# Designing a helical minibinder against TmoT

The binding site on the response regulator TmoT poses a mixed chemical problem: exposed alanines, leucines and isoleucines lie among charged side chains and loop backbone. A binder has to cover the nonpolar surface while accommodating the polar groups around it. Every structure and every effect on binding described here comes from computation, not experiment.

Target sequence: MTSTDETVVYLVDDDAAVRDALALLIRSIGLKAKSYGDPAAFLAELKGDEIGCLVLDIRMPALSGFAVQERLAAMGCNLPIILITGHGDMAQCRRAFRAGAVDFLTKPIDETALIESLQTAIHRGREQQGMRQQINDARERMSRLTPRERSVFDLVCDGLQNKLIADRLHLSLRTVEAYRASIFEKLEVASVADLVRLRLIGNERQNLIP

Starting binder, 69 residues: MHLTEPEAVRLLFRYFQIEHYMIKNGLGSVSEAERAEIEEAIRQISEQYPDSELVRRMIRFTQEALDAQ

Computed backbone of the complex, before any changes:
């Protein structure tokens, strides 16, 4: 078992004084901070499995915080984002939350609100990591099935009886029973309910929530 | 005033944020009375945490913001 993920608060802001003061505040409450003045440097260092959150200034010269947010989504990075702006209006706020930001804060930054937002974002990130780990574990287990075993597995989970599975796949009833036994053994489960649960977890939707 | 180290850093950050924001946006500086209050807080916090790097660095940022004008 690998060690638990290390939580880091990432800071992207082109104002060096604000960036440095934020880093000190974050460290004063016992959190690690990594700061960047250049959003391109931040994006280049990401691996996509980071644990923590991102504090991100919207208005930066080369690449806006909204553009960074879009690029993170395209990379599949699920790092929770807190956006910061000197000019908070309803349109920017709606855009931020529509794109999935945890919070939207205006300058001058209220340190109490920021700390609360950090705690919320980190909690969300840890919950998402736990769910992602469950999904990955389920997918890895299902990947042990051959293509034919996967076909039988899916029909079992869909609720088809063995006779109908045999008909659908042009197999004998005894052959379907053998595939079921192999599936239970490979997946190390004891019931059809466990199979259904495993597929549900492994198929967890990555689509936008309505 | 008795503050924990994190509370001291938070207070200094608040002073920094307000002054930095005001100057950056052309809104002027804090009043002479407010400046005196901030400088007294800096003095007291510096005496309480003489060896804290976090406190020392945050004081520097706050003083630099005050001195930007």
């Amino acid at each position: 078992m690998t060690s638990t993920d290390e939580t880091v608060v990432y800071l992207v802001d082109d104002d060096a004084a604000v960036r440095d003061a934020l880093a000190l505040l974050i460290r004063s409450i016992g959190l690690k901070a990594k700061s960047y003045g250049d959003p391109a440097a931040f994006l280049a260092e990401l691996k996509g499995d980071e644990i923590g959150c991102l504090v991100l200034d919207i208005r930066m010269p080369a690449l806006s915080g909204f553009a960074v947010q879009e690029r993170l989504a395209a990379m599949g990075c699920n790092l929770p984002i807190i956006l910061i702006t000197g000019h908070g209006d309803m349109a920017q706020c709606r855009r931020a939350f529509r794109a999935g930001a945890v919070d939207f804060l205006t300058k001058p930054i209220d340190e109490t609100a920021l700390i609360e937002s950090l705690q919320t974002a980190i909690h969300r990130g840890r919950e998402q990591q736990g769910m992602r780990q469950q999904i990955n574990d389920a997918r890895e287990r299902m990947s042990r099935l051959t293509p034919r075993e996967r076909s039988v597995f899916d029909l079992v989970c869909d609720g088809l009886q063995n006779k109908l599975i045999a008909d659908r796949l042009h197999l004998s009833l005894r052959t379907v029973e053998a595939y079921r036994a192999s599936i239970f053994e490979k997946l190390e489960v004891a019931s059809v309910a466990d199979l259904v649960r495993l597929r549900l977890i492994g198929n967890e939707r990555q689509n936008l929530i309505p | 005033m008795h503050l924990t180290e994190p509370e001291a850093v938070r207070l200094l950050f608040r002073y920094f944020q307000i002054e930095h924001y005001m100057i950056k946006n052309g809104l002027g500086s804090v009043s002479e009375a407010e400046r005196a209050e901030i400088e007294e807080a800096i003095r007291q916090i510096s005496e309480q945490y003489p060896d804290s790097e976090l406190v020392r660095r945050m004081i520097r940022f706050t003083q630099e913001a005050l001195d930007a004008q």

The binder meets the target with helices 1 and 3. Each variant is made from, and compared with, the template, meaning the best design so far. Substitutions always refer to the binder.

## The polar and aromatic contacts of helix 1

R10Q/F16Y is strongly disfavored by the calculation. In the template, binder R10 lies against target L25, E111 and I115, and binder F16 covers target A17, V18 and A21. The variant shortens and neutralizes one side chain and adds a hydroxyl to the other. It has no reliable modelled pose, so its contacts cannot be assessed.

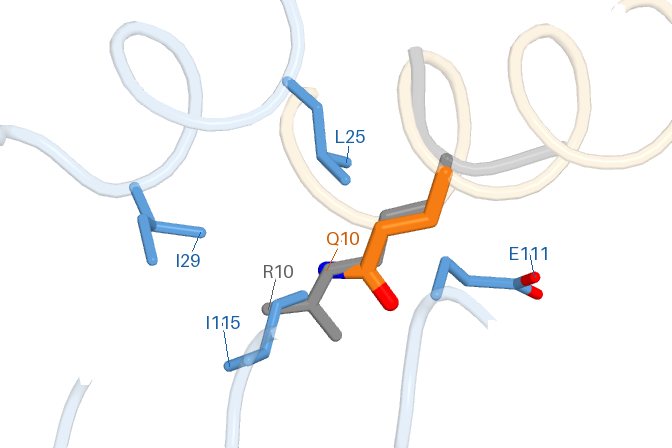
R10Q near target L25, I29, E111 and I115, with the old side chain gray, the new one orange and target residues blue. Throughout, dashed lines are the polar contacts of just the one model drawn; the text counts only contacts that most of the models share.

With Y21L/K24F, predicted affinity falls sharply. Leucine keeps the tyrosine's packing on target K107 and P108, but phenylalanine gives up the lysine's salt bridge to target D15 and finds no lasting contact. The lost charge pair is a plausible cause, though the substitutions are not tested separately.

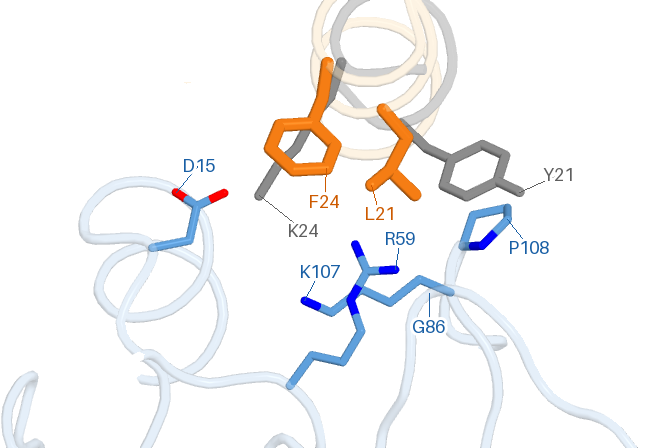
Y21L/K24F with target D15, G86, K107 and P108.

R14Q/R57T underperforms badly in silico. Binder R14 forms a salt bridge with target E111, which neutral glutamine cannot reproduce. Binder R57 rests on target L24, near the like charge of target R27. The variant cannot be placed with confidence, and either substitution could be responsible.

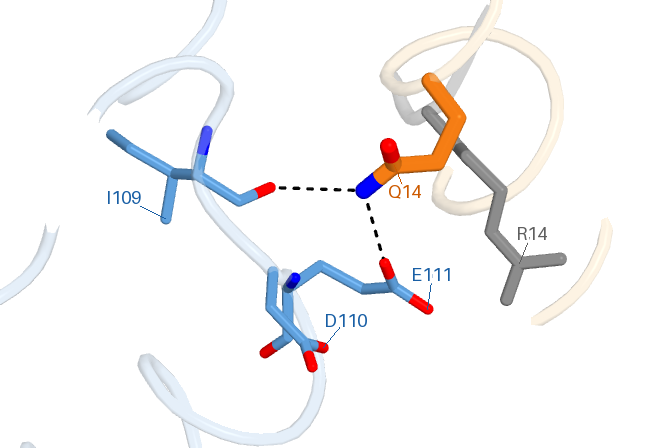
R14Q beside target I109, D110 and E111.

F16K/Q17M is predicted to be harmless but brings no gain. Lysine only grazes target A17 and A21, where the ring packed well. Methionine stays against target I109 but cannot make the glutamine's hydrogen bond to its backbone. Binder H20 gains packing on target D15 and A17, which may compensate.

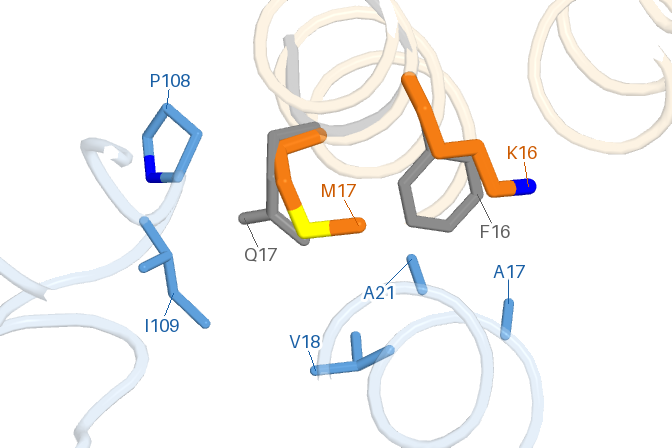
F16K/Q17M with target A17, V18, A21, P108 and I109.

## Outside the contact surface

Y15A/Y49H outperforms the template in silico and replaces it. Neither binder position, one in helix 1 and one in a loop, touches the target consistently before or after. The contacts do not explain the gain; an effect on the binder's own fold is possible.

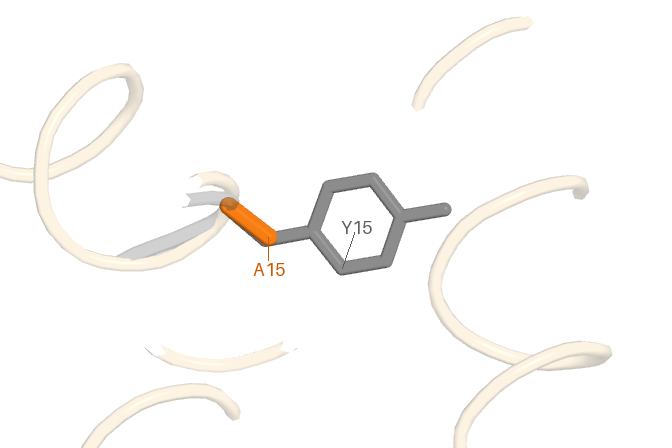
Y15A, with no target residue close enough to be drawn.

## Around the target's helices

R10I/R14S is predicted to be very harmful. Isoleucine preserves packing on target L25, E111 and I115, but loses the hydrogen bond that binder R10 makes to target T112 in this template. Serine trades the salt bridge to target E111 for a hydrogen bond involving backbone, and binder F13 loses contact with target I109. Nonpolar packing apparently cannot stand in for the two arginines.

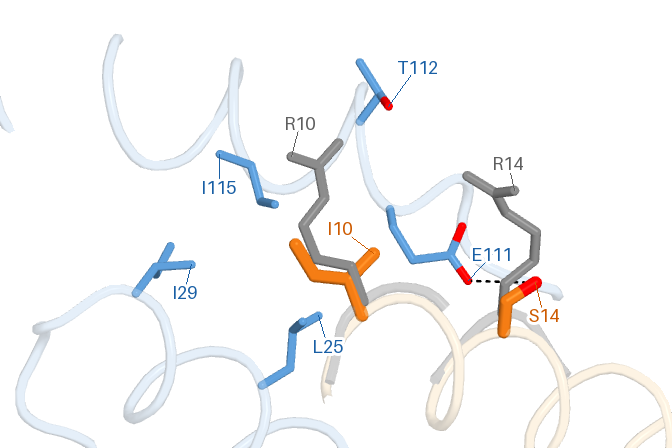
R10I/R14S with target L25, I29, E111, T112 and I115.

For P6V/F61L, predicted affinity rises substantially, and this variant becomes the template. Proline brushes target S28, while valine lightly touches both S28 and I29. At binder position 61, packing shifts from target D20 and L24 to A17, D20 and A21. Leucine may fit the shallow alanine surface better, and valine may suit the helix better than proline, but the credit cannot be divided.

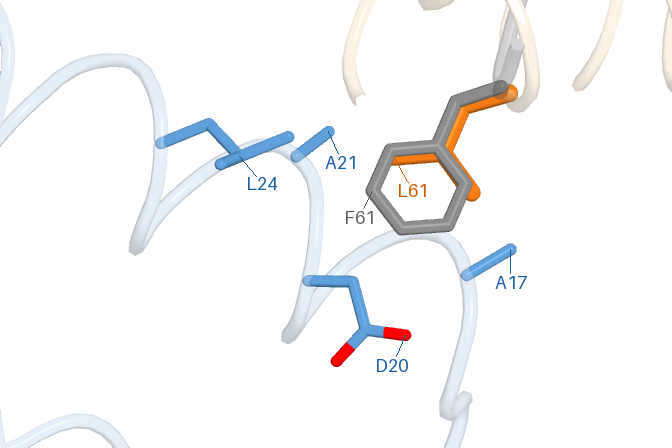
F61L against target A17, D20, A21 and L24.

The calculation disfavors V6Q/F13W. Glutamine packs on target I29, and tryptophan reaches the same target residues as phenylalanine: A21, L22, L25, I109 and E111. Binder H20 loses its packing on target D15. The larger ring may push helix 1 slightly out of place, although the contacts give no clear cause.

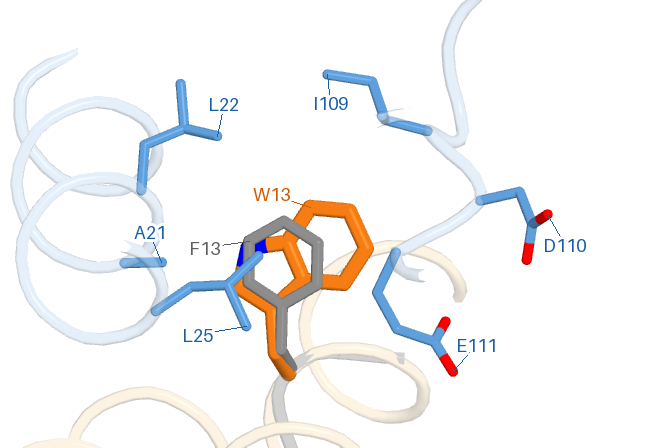
F13W among target A21, L22, L25, I109 and E111.

## The charged rim and the nonpolar center

Y21E/R57Y leaves predicted affinity essentially unchanged, so the template stays. Glutamate still packs on target K107 and P108 but brings negative charge near target D15. Tyrosine at binder position 57 keeps the contact with target L24, removes the like charge near R27, and adds packing and a hydrogen bond to D20. A cost at one position may cancel a gain at the other.

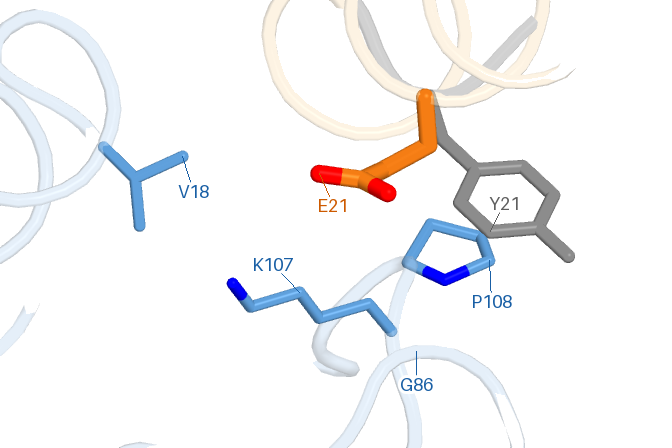
Y21E near target V18, G86, K107 and P108.

V9G/R57Q falls far behind the template in silico. Glycine loses the valine's packing on target L25 and S28 and generally destabilizes helices. Glutamine retains the contact with target L24, although binder L54 slips off target R27. Since position 57 can lose its arginine in a tolerated variant, the glycine is the likelier culprit.

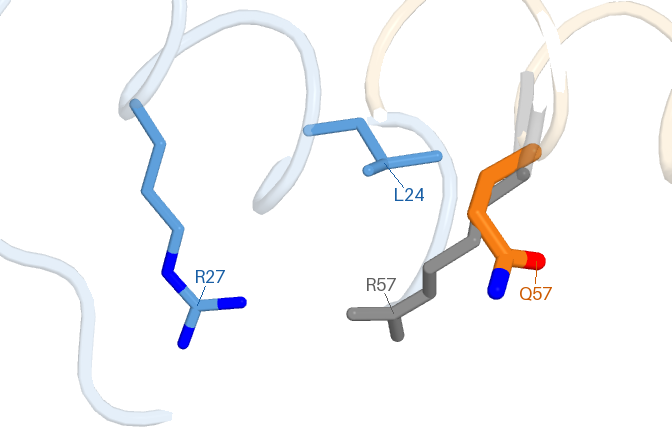
R57Q beside target L24 and R27.

Predicted affinity falls with V9I/F13L. Isoleucine keeps the valine's contacts with target L25 and S28. Leucine still covers target A21, L22 and L25 but no longer reaches I109 or E111. Together with the tryptophan variant, this suggests that phenylalanine is well sized for binder position 13, though both comparisons include a second substitution.

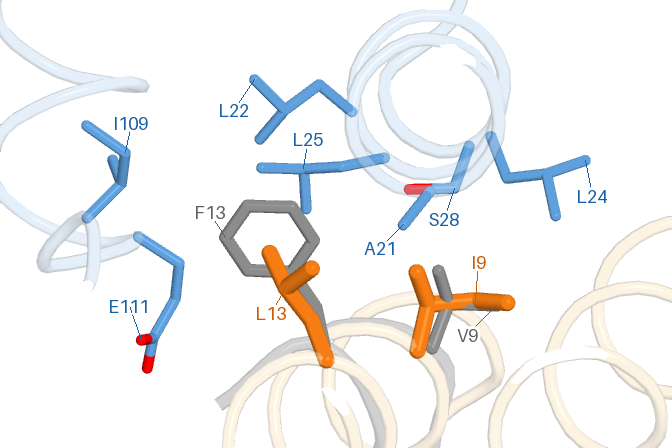
V9I/F13L with target A21, L22, L25, S28, I109 and E111.

F16I/L54Y is heavily disfavored by the calculation. Isoleucine keeps only target A21 of the ring's three partners. Tyrosine stays on target R27 and S28 but loses the leucine's contact with L24, and binder Q17 loses its hydrogen bond to the target I109 backbone. Reduced packing at position 16 was tolerated with lysine, so suspicion falls on L54Y or the combination.

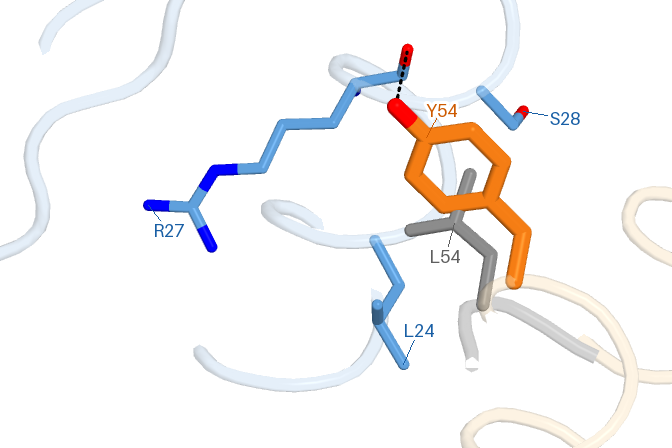
L54Y beside target L24, R27 and S28.

## The target's loops and the helix 3 face

Q17D/Y21K causes a steep drop in predicted affinity. Aspartate retains the contact with target P108 and the hydrogen bond to the I109 backbone, but no longer packs on I109. Lysine keeps the tyrosine's packing and adds hydrogen bonds to the backbone of target G86 and K107. The cost of partly burying two new charges may outweigh those bonds.

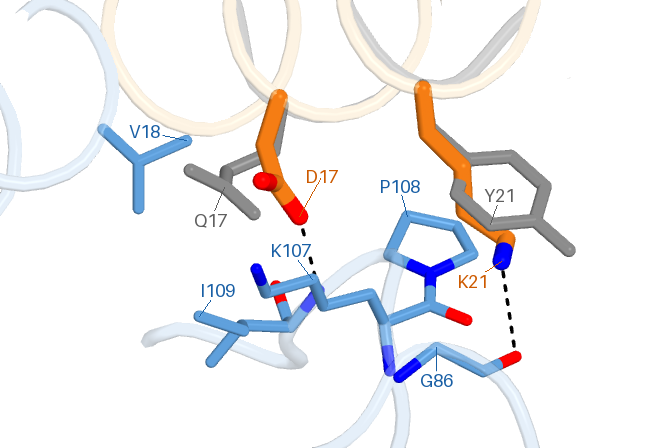
Q17D/Y21K with target V18, G86, K107, P108 and I109.

I18Q/L61H performs on a par with the template in silico and is not carried forward. Glutamine gives up a faint contact with target P108. Histidine keeps target D20 but loses A17 and A21, while binder H20 and Y21 gain packing on target V18. Leucine's coverage of the alanines therefore appears dispensable, at least in this combination.

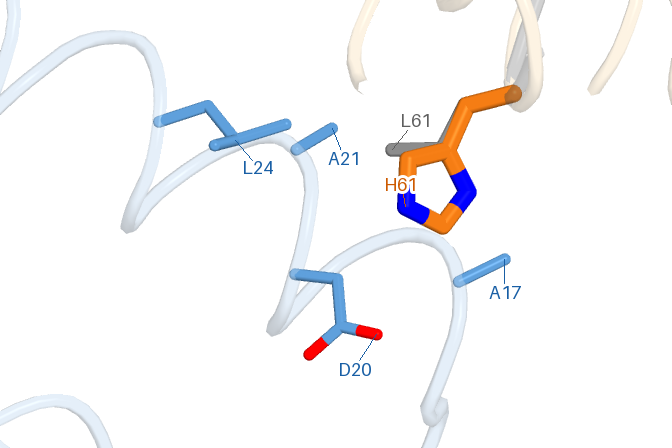
L61H near target A17, D20, A21 and L24.

The calculation strongly disfavors R10N/M58K. Binder R10 packs on target E111 and I115 and hydrogen-bonds to T112, probably beyond asparagine's reach. Binder M58 sits on nonpolar target A21 and L24, a poor setting for lysine's charge. No dependable pose emerges, so both explanations remain inferences.

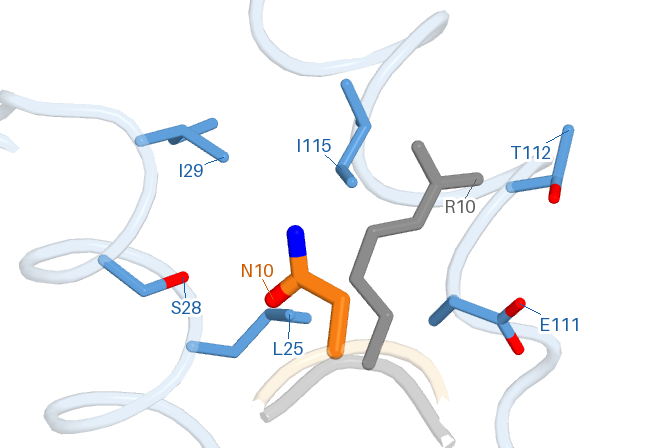
R10N, overlaid on the template's pose, with target L25, I29, E111, T112 and I115.

## The resulting interface

The best design carries P6V/Y15A/Y49H/F61L. It far outperforms the start in silico, and its interface is modelled with confidence.

Final binder sequence: MHLTEVEAVRLLFRAFQIEHYMIKNGLGSVSEAERAEIEEAIRQISEQHPDSELVRRMIRLTQEALDAQ

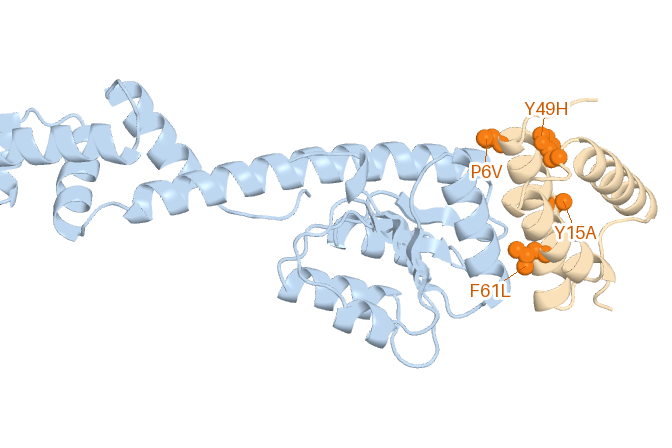
The final complex, with the target pale blue, the binder pale orange and side chains that differ from the start as orange spheres.

The predictions favor a nonpolar center: binder F13 spanning target A21, L22, L25 and I109, flanked by V9 on target L25, with binder L54 and M58 on target L24. Around it they favor long, positive side chains, with binder R10 reaching target T112, R14 pairing with target E111 and K24 pairing with target D15. Binder Q17 and Y21 cover the target's K107–I109 loop, and position 17 also accepts methionine. Binder positions 16, 21, 57 and 61 each tolerate some change.

Because all substitutions come in pairs, these preferences are provisional. The calculations argue against removing the positive charges at binder positions 10, 14 and 24, resizing F13, or introducing glycine at 9, aspartate at 17, tyrosine at 54 or lysine at 58.